# Nanobody variants against a LytR/AlgR family response regulator

Target, a LytR/AlgR family transcription factor from an unclassified Lacihabitans (possibly a single domain of it): MKINIGSRTKIDVAKMLFCKSEANYTRVFLNDGSVVLTSTNLGKIEERLGKTSYLVRPNRSFLINIKYASFLGGSETILLKTGEEIKVSRRRKALIIRHFENI

Starting nanobody, 123 residues: QVQLQESGGGLVQAGGSLRLSCTASGRTSSLDAMGWFRQAPGKEREFVATVFMEIGRTDYADSVKGRFTISRDNAKNTVYLQMNSLKPEDTAVYYCAAGTRFRSRKPSNYQYWGQGTQVTVSS

Predicted structure:
Amino acid sequence: MKINIGSRTKIDVAKMLFCKSEANYTRVFLNDGSVVLTSTNLGKIEERLGKTSYLVRPNRSFLINIKYASFLGGSETILLKTGEEIKVSRRRKALIIRHFENI
Amino acid sequence: QVQLQESGGGLVQAGGSLRLSCTASGRTSSLDAMGWFRQAPGKEREFVATVFMEIGRTDYADSVKGRFTISRDNAKNTVYLQMNSLKPEDTAVYYCAAGTRFRSRKPSNYQYWGQGTQVTVSS
């Protein structure tokens, strides 16, 4: 599945690791190690992607492809391949765990 | 194909220490995680510890946190499990596991398994 993330840039969702929202732009991290910058906000990107079983929004700053992430129950965090850890709110924990269990 | 070889098991008194080793051979460049599971008689295999090989992040079962330390030597494709303050309930066969997925905890996340090494902790 390919989506337009702005400025005629199309991304294959299967190659997307995660998106990180910054103040005025979004960083899209790809599995080849590259990072694409776009002025399209994270909410619009999520809307274009639609709902899938392997994409999760743990907070306002991240949209994650769980195929390239791991949930660490001991710290209640999502570990990204970059080494960054994202805290999961208690309210969202059960839903997030369910997504990781389904794959 | 990957082969795993464990060593370092044995008999030790409660409060003592052991260090387990596991060396991977074969097509090891595809491994994302290596770790340890254990199985006591009459019980299911349980997760002990994992290290994500590229980034070095570790994950531990609550029952061993603070007592056990997993570490890696990527040059030798080897992981170690330092087991301190051992208790009789740590008695089990310890299995090395390796996987090609960026995952921890569940045995189904690991494609390769060693033959196991016995650890016995006497009171």

The site centred on the target's strand residues S70, L72, L79, G83 and E85 and their neighbouring loops. The nanobody met it with F52, I55, R57 and D59 of CDR2, and F102 and R103 of CDR3. Numbering is sequential along each chain, not an antibody scheme.

All structures and outcomes here were computed, and none was measured at the bench. Each variant was built on the best design so far, the parent sequence, and compared with it.

## CDR2 and the flanking CDR1 and CDR3 contacts

The complex with the binder bearing F52M and R57E was predicted to be far looser than the parent's. In the parent, F52 lay against the target's S70, L72 and L79, while R57 formed a salt bridge with target E85. The variant could not be placed reliably. Losing the ring and setting an acid opposite E85 were both plausible causes, and neither replacement was kept.

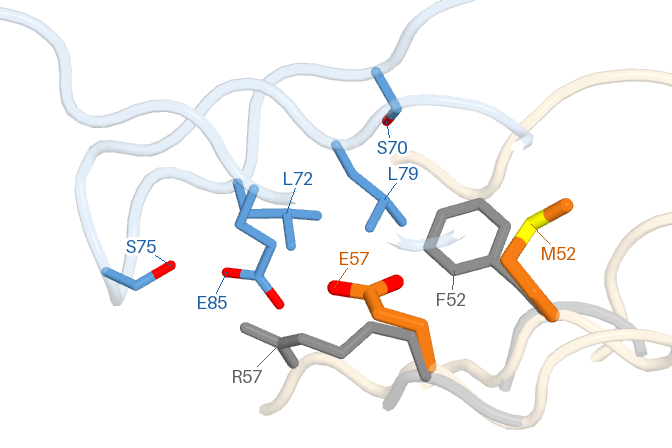
F52M and R57E laid onto the parent's pose near target S70, L72, L79 and E85, with old side chains gray, new ones orange and target residues blue. In every panel, a dashed line is a polar contact in that particular model; the description keeps to bonds found in a majority of the models.

The D32E and S104Y variant looked like a better binder in the predictions. In CDR1, D32 had only grazed the target's K81, whereas the longer glutamate formed a salt bridge with it. In CDR3, S104 had just brushed target S70; tyrosine rested on target L72 and hydrogen-bonded to the backbone of F71 and G73. Binder D59 also traded its L72 contact for a hydrogen bond to the target's G74 backbone. The gain could not be assigned to either replacement alone, and both entered the parent sequence.

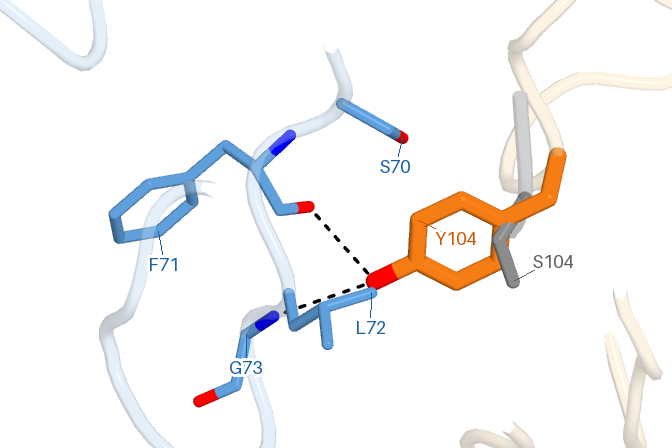
S104Y beside target S70, F71, L72 and G73.

Once D59G was in the sequence, predicted affinity was lower. The aspartate had hydrogen-bonded to the target backbone at G73 and G74, and glycine made no lasting contact. Binder R57 also lost its hydrogen bond to target S75 and its packing on L72 and E85, suggesting that D59 helped seat this part of CDR2. D59 stayed.

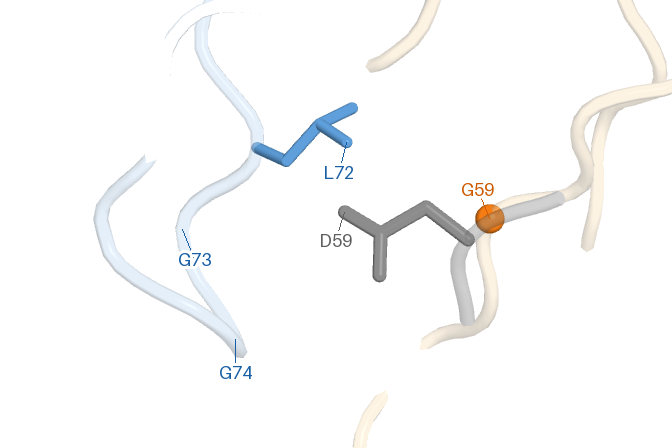
D59G beside target L72, G73 and G74.

I55Y was predicted to reduce affinity sharply. Isoleucine had sat against the target's L79 and G83. Tyrosine kept G83 and gained packing and a backbone hydrogen bond at target T82, but left L79. The new bond apparently could not make up for the lost hydrophobic fit, and I55 stayed.

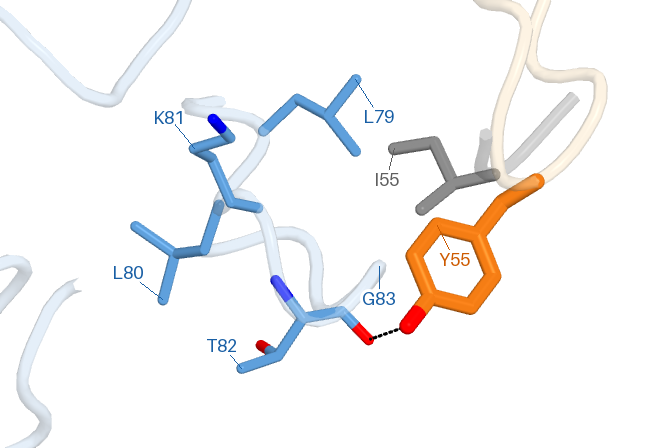
I55Y beside target L79, T82 and G83.

With R57I, the parent sequence was expected to remain the better binder. Arginine had lain along the target's L72, L79 and E85, hydrogen-bonding to S75 and pairing with the E85 charge. Isoleucine retained only L79. The position seemed to need reach and a charged tip as well as a hydrocarbon stem.

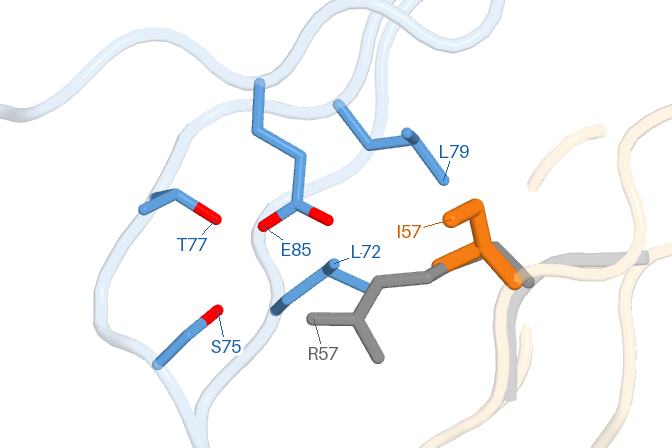
R57I beside target L72, S75, L79 and E85.

## CDR3 along the target backbone

Predicted binding improved with R103K. Lysine kept arginine's hydrogen bonds to the target backbone at I66 and A69 and its contact with target I103, while giving up target F100. Next door, binder F102 gained a backbone hydrogen bond to target S70. The smaller charged group may have let CDR3 settle more favorably. K103 joined E32 and Y104 in the parent sequence.

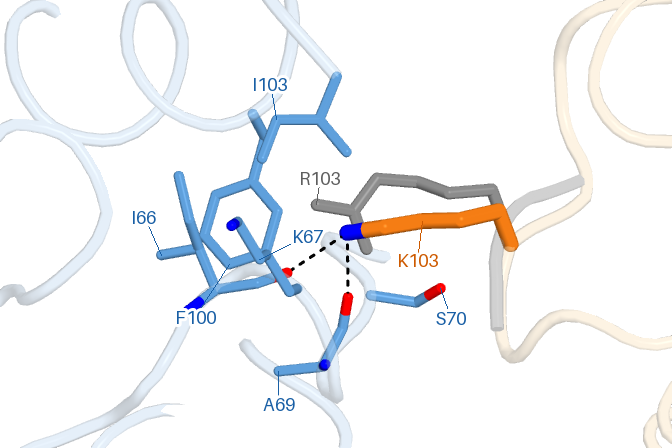
R103K beside target I66, A69, F100 and I103.

The complex carrying Y104R and N109E was likely much looser in the models. Tyrosine had packed against target S70 and L72 and bonded to the F71 and G73 backbone, but arginine only skimmed S70. E109 lost asparagine's faint contact with target I103. In CDR2, R57 let go of target L72 and S75, and D59 of G73. The two replacements could not be separated, and both were dropped.

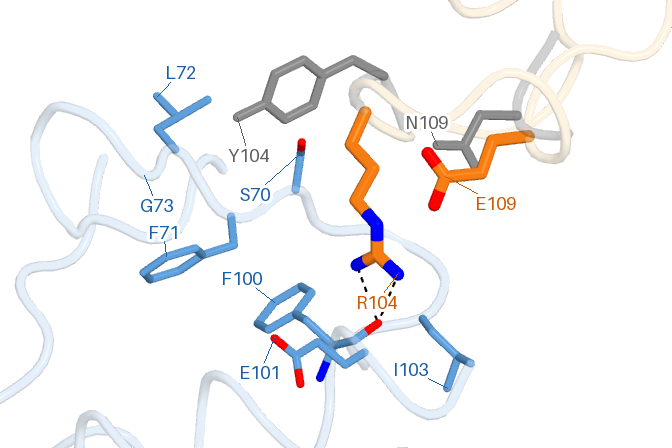
Y104R and N109E near target S70, F71, L72, G73 and I103.

The Y104S variant was modelled as neither a better nor a worse binder. Serine barely reached target S70 and lost tyrosine's other contacts. Binder D59 regained target L72 but lost its G73 bond, and R57 lost its S75 bond and E85 packing. The contacts did not explain the tie. It hinted that D32E had mattered in the earlier pair, though position 103 had since changed. Y104 stayed.

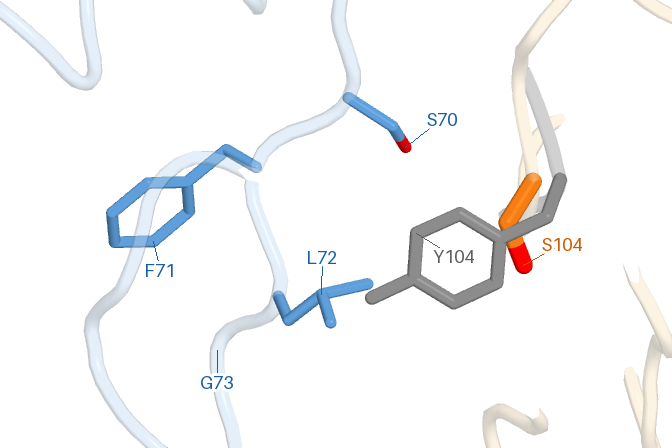
Y104S beside target S70, F71, L72 and G73.

## The central strand and its edges

With F52M alone in the sequence, computed affinity was far lower. Phenylalanine's only packing partner in this parent was target L79, yet methionine left the binder without a dependable pose. A flexible chain apparently could not stand in for the rigid ring, and this replacement did not need R57E to be costly.

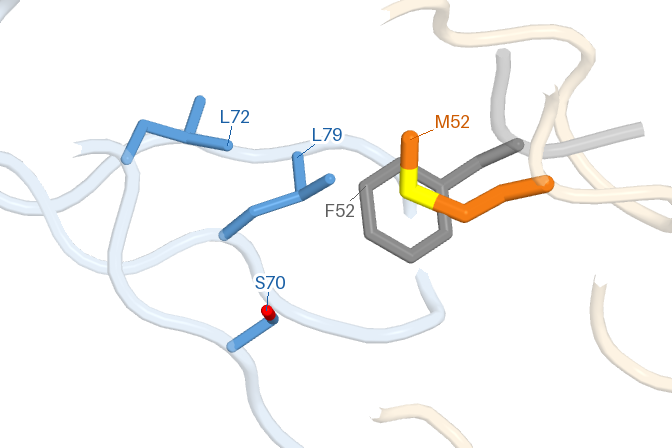
F52M beside target S70, L72 and L79.

D59G, now alongside K103, was again predicted to reduce affinity. The hydrogen bonds to the target's G73 and G74 disappeared as before, and this time binder F102 lost its backbone bond to target S70. The secondary losses differed between the two parents, which pointed to the aspartate's own bonds as the common cause.

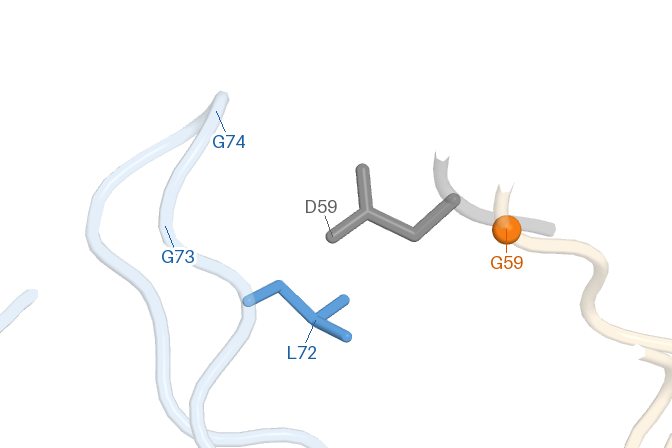
D59G in the K103 background, beside target L72, G73 and G74.

Y104V left the parent sequence the better binder in the predictions. Valine made only glancing contact with target S70, F71 and L72, without tyrosine's hydrogen bonds. Binder D59 picked up L72 but lost G73, and F102 lost its S70 bond. Since serine had been tolerated, the missing ring was not a sufficient explanation; a branched side chain may have disturbed the neighbouring CDR3 backbone.

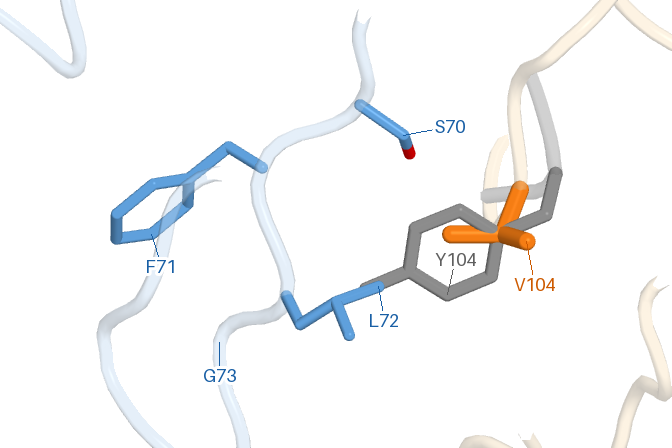
Y104V beside target S70, F71, L72 and G73.

Modelled binding worsened greatly with I55G and F102W. I55 had covered target L79 and G83, and F102 had nestled among target Y68, A69, S70, L79, L80 and K81. No trustworthy pose emerged. Glycine removed a hydrophobic contact and tryptophan may have overfilled a snug space, but either could have been responsible. Both were discarded.

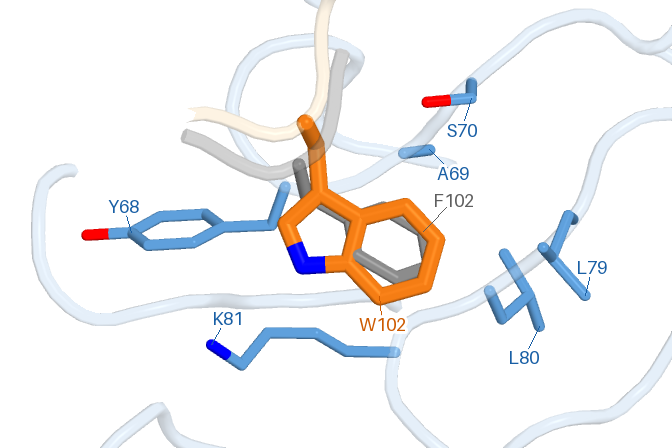
F102W beside target Y68, A69, S70, L79, L80 and K81.

The complex bearing I55V and Y104I was predicted to be looser than the parent's. Valine, one carbon shorter, kept target G83 but no longer reached L79. I104 only brushed target S70 and L72, and binder F102 lost its S70 bond, as it had with valine at 104. Either replacement could have contributed, and neither was carried forward.

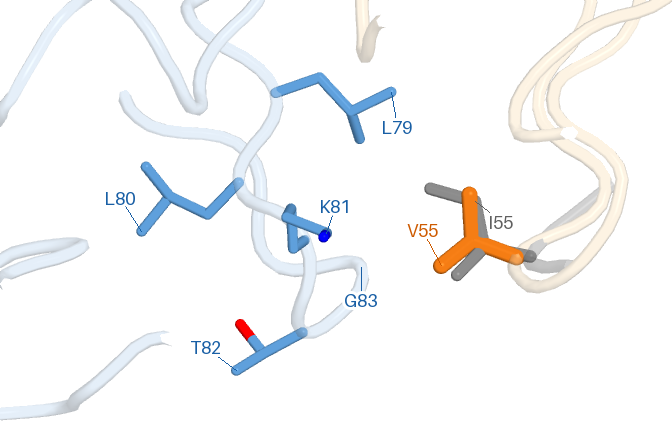
I55V beside target L79, T82 and G83.

The F52L variant looked like a far worse binder in the models. Leucine scarcely met target L79, and binder R57 lost its contacts with target L72, S75 and L79. A new salt bridge from binder E54 to target K81 did not compensate. Together with F52M, this suggested that the ring supported the arrangement of CDR2 in a way that hydrophobicity alone could not.

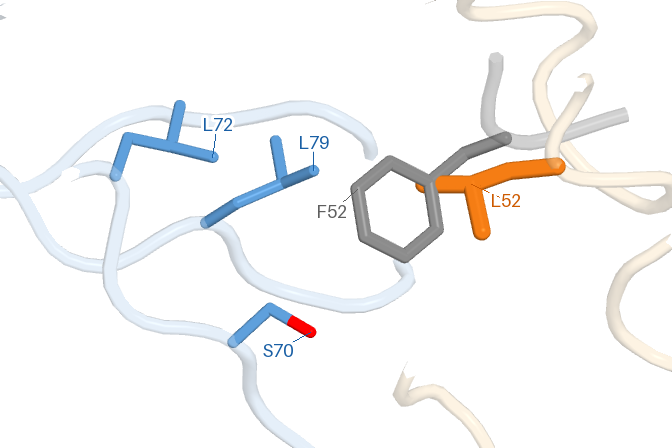
F52L beside target S70, L72 and L79.

Once D59G and Y104F were both present, expected affinity was much lower. Phenylalanine still lay on target L72, but the hydrogen bonds from both binder positions to the target's F71, G73 and G74 were gone. Binder R57 also lost target L72 and S75. The drop exceeded that for D59G alone, suggesting that tyrosine's hydroxyl mattered when the aspartate was absent. The parent sequence stood.

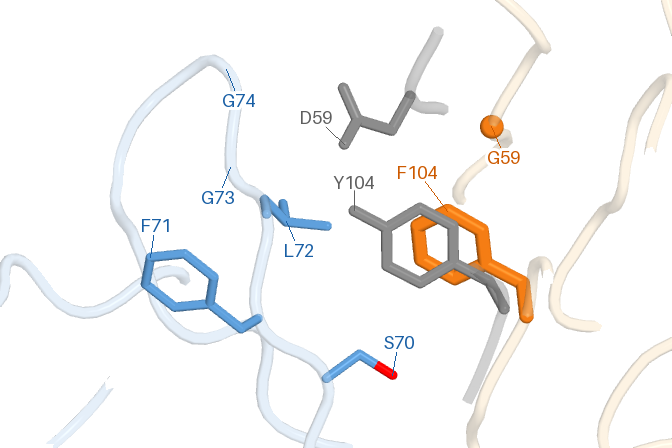
Y104F and D59G near target S70, F71, L72, G73 and G74.

Y104F with N109D was predicted to reduce affinity. The ring kept its packing on target S70 and L72 but lost the backbone hydrogen bonds, and D109 no longer touched target I103. Binder R57 lost its S75 bond and E85 packing, and D59 its G73 bond. Y104S had shed those same CDR2 contacts without penalty, so the cause remained unclear and could have included the new acid. Neither replacement was kept.

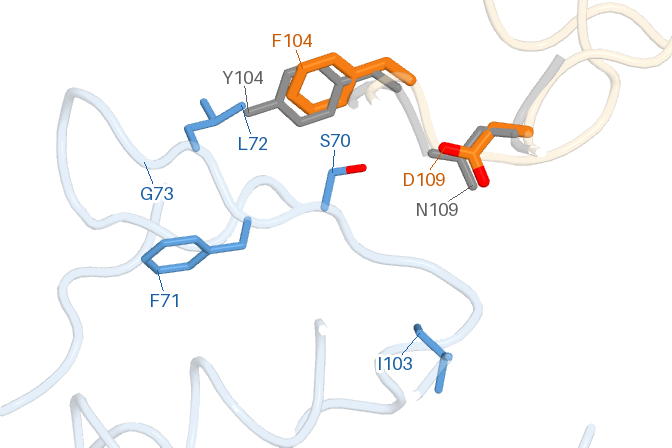
Y104F and N109D near target S70, F71, L72, G73 and I103.

## The assembled interface

The best design carried D32E, R103K and S104Y. It was predicted to bind far better than the starting nanobody, with moderate confidence in the modelled interface.

Its sequence: QVQLQESGGGLVQAGGSLRLSCTASGRTSSLEAMGWFRQAPGKEREFVATVFMEIGRTDYADSVKGRFTISRDNAKNTVYLQMNSLKPEDTAVYYCAAGTRFKYRKPSNYQYWGQGTQVTVSS

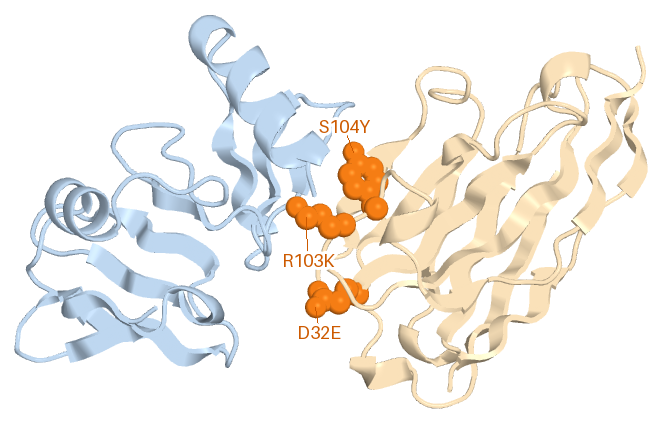
The final complex, with the target pale blue, the binder pale orange and side chains that differ from the start as orange spheres.

The predictions favored a hydrophobic core around the target's L79, built from binder F52, I55 and F102. Position 52 needed its aromatic ring, and 55 did best with an isoleucine that reached L79. F102 made broad contact but was never replaced on its own.

Around that core, they favored charged side chains with specific target partners: binder R57 for E85 and S75, D59 for the G73 and G74 backbone, and lysine over arginine at 103 for the I66 and A69 backbone. Binder E32 paired with target K81, though its benefit was never isolated. Position 104 accepted tyrosine or serine about equally.

The replacements to avoid on this evidence were methionine or leucine at 52, tyrosine at 55, isoleucine at 57, glycine at 59 and valine at 104. Smaller residues at 55, glutamate at 57, tryptophan at 102, arginine, isoleucine or phenylalanine at 104, and acids at 109 were disfavored too, but were only seen in pairs.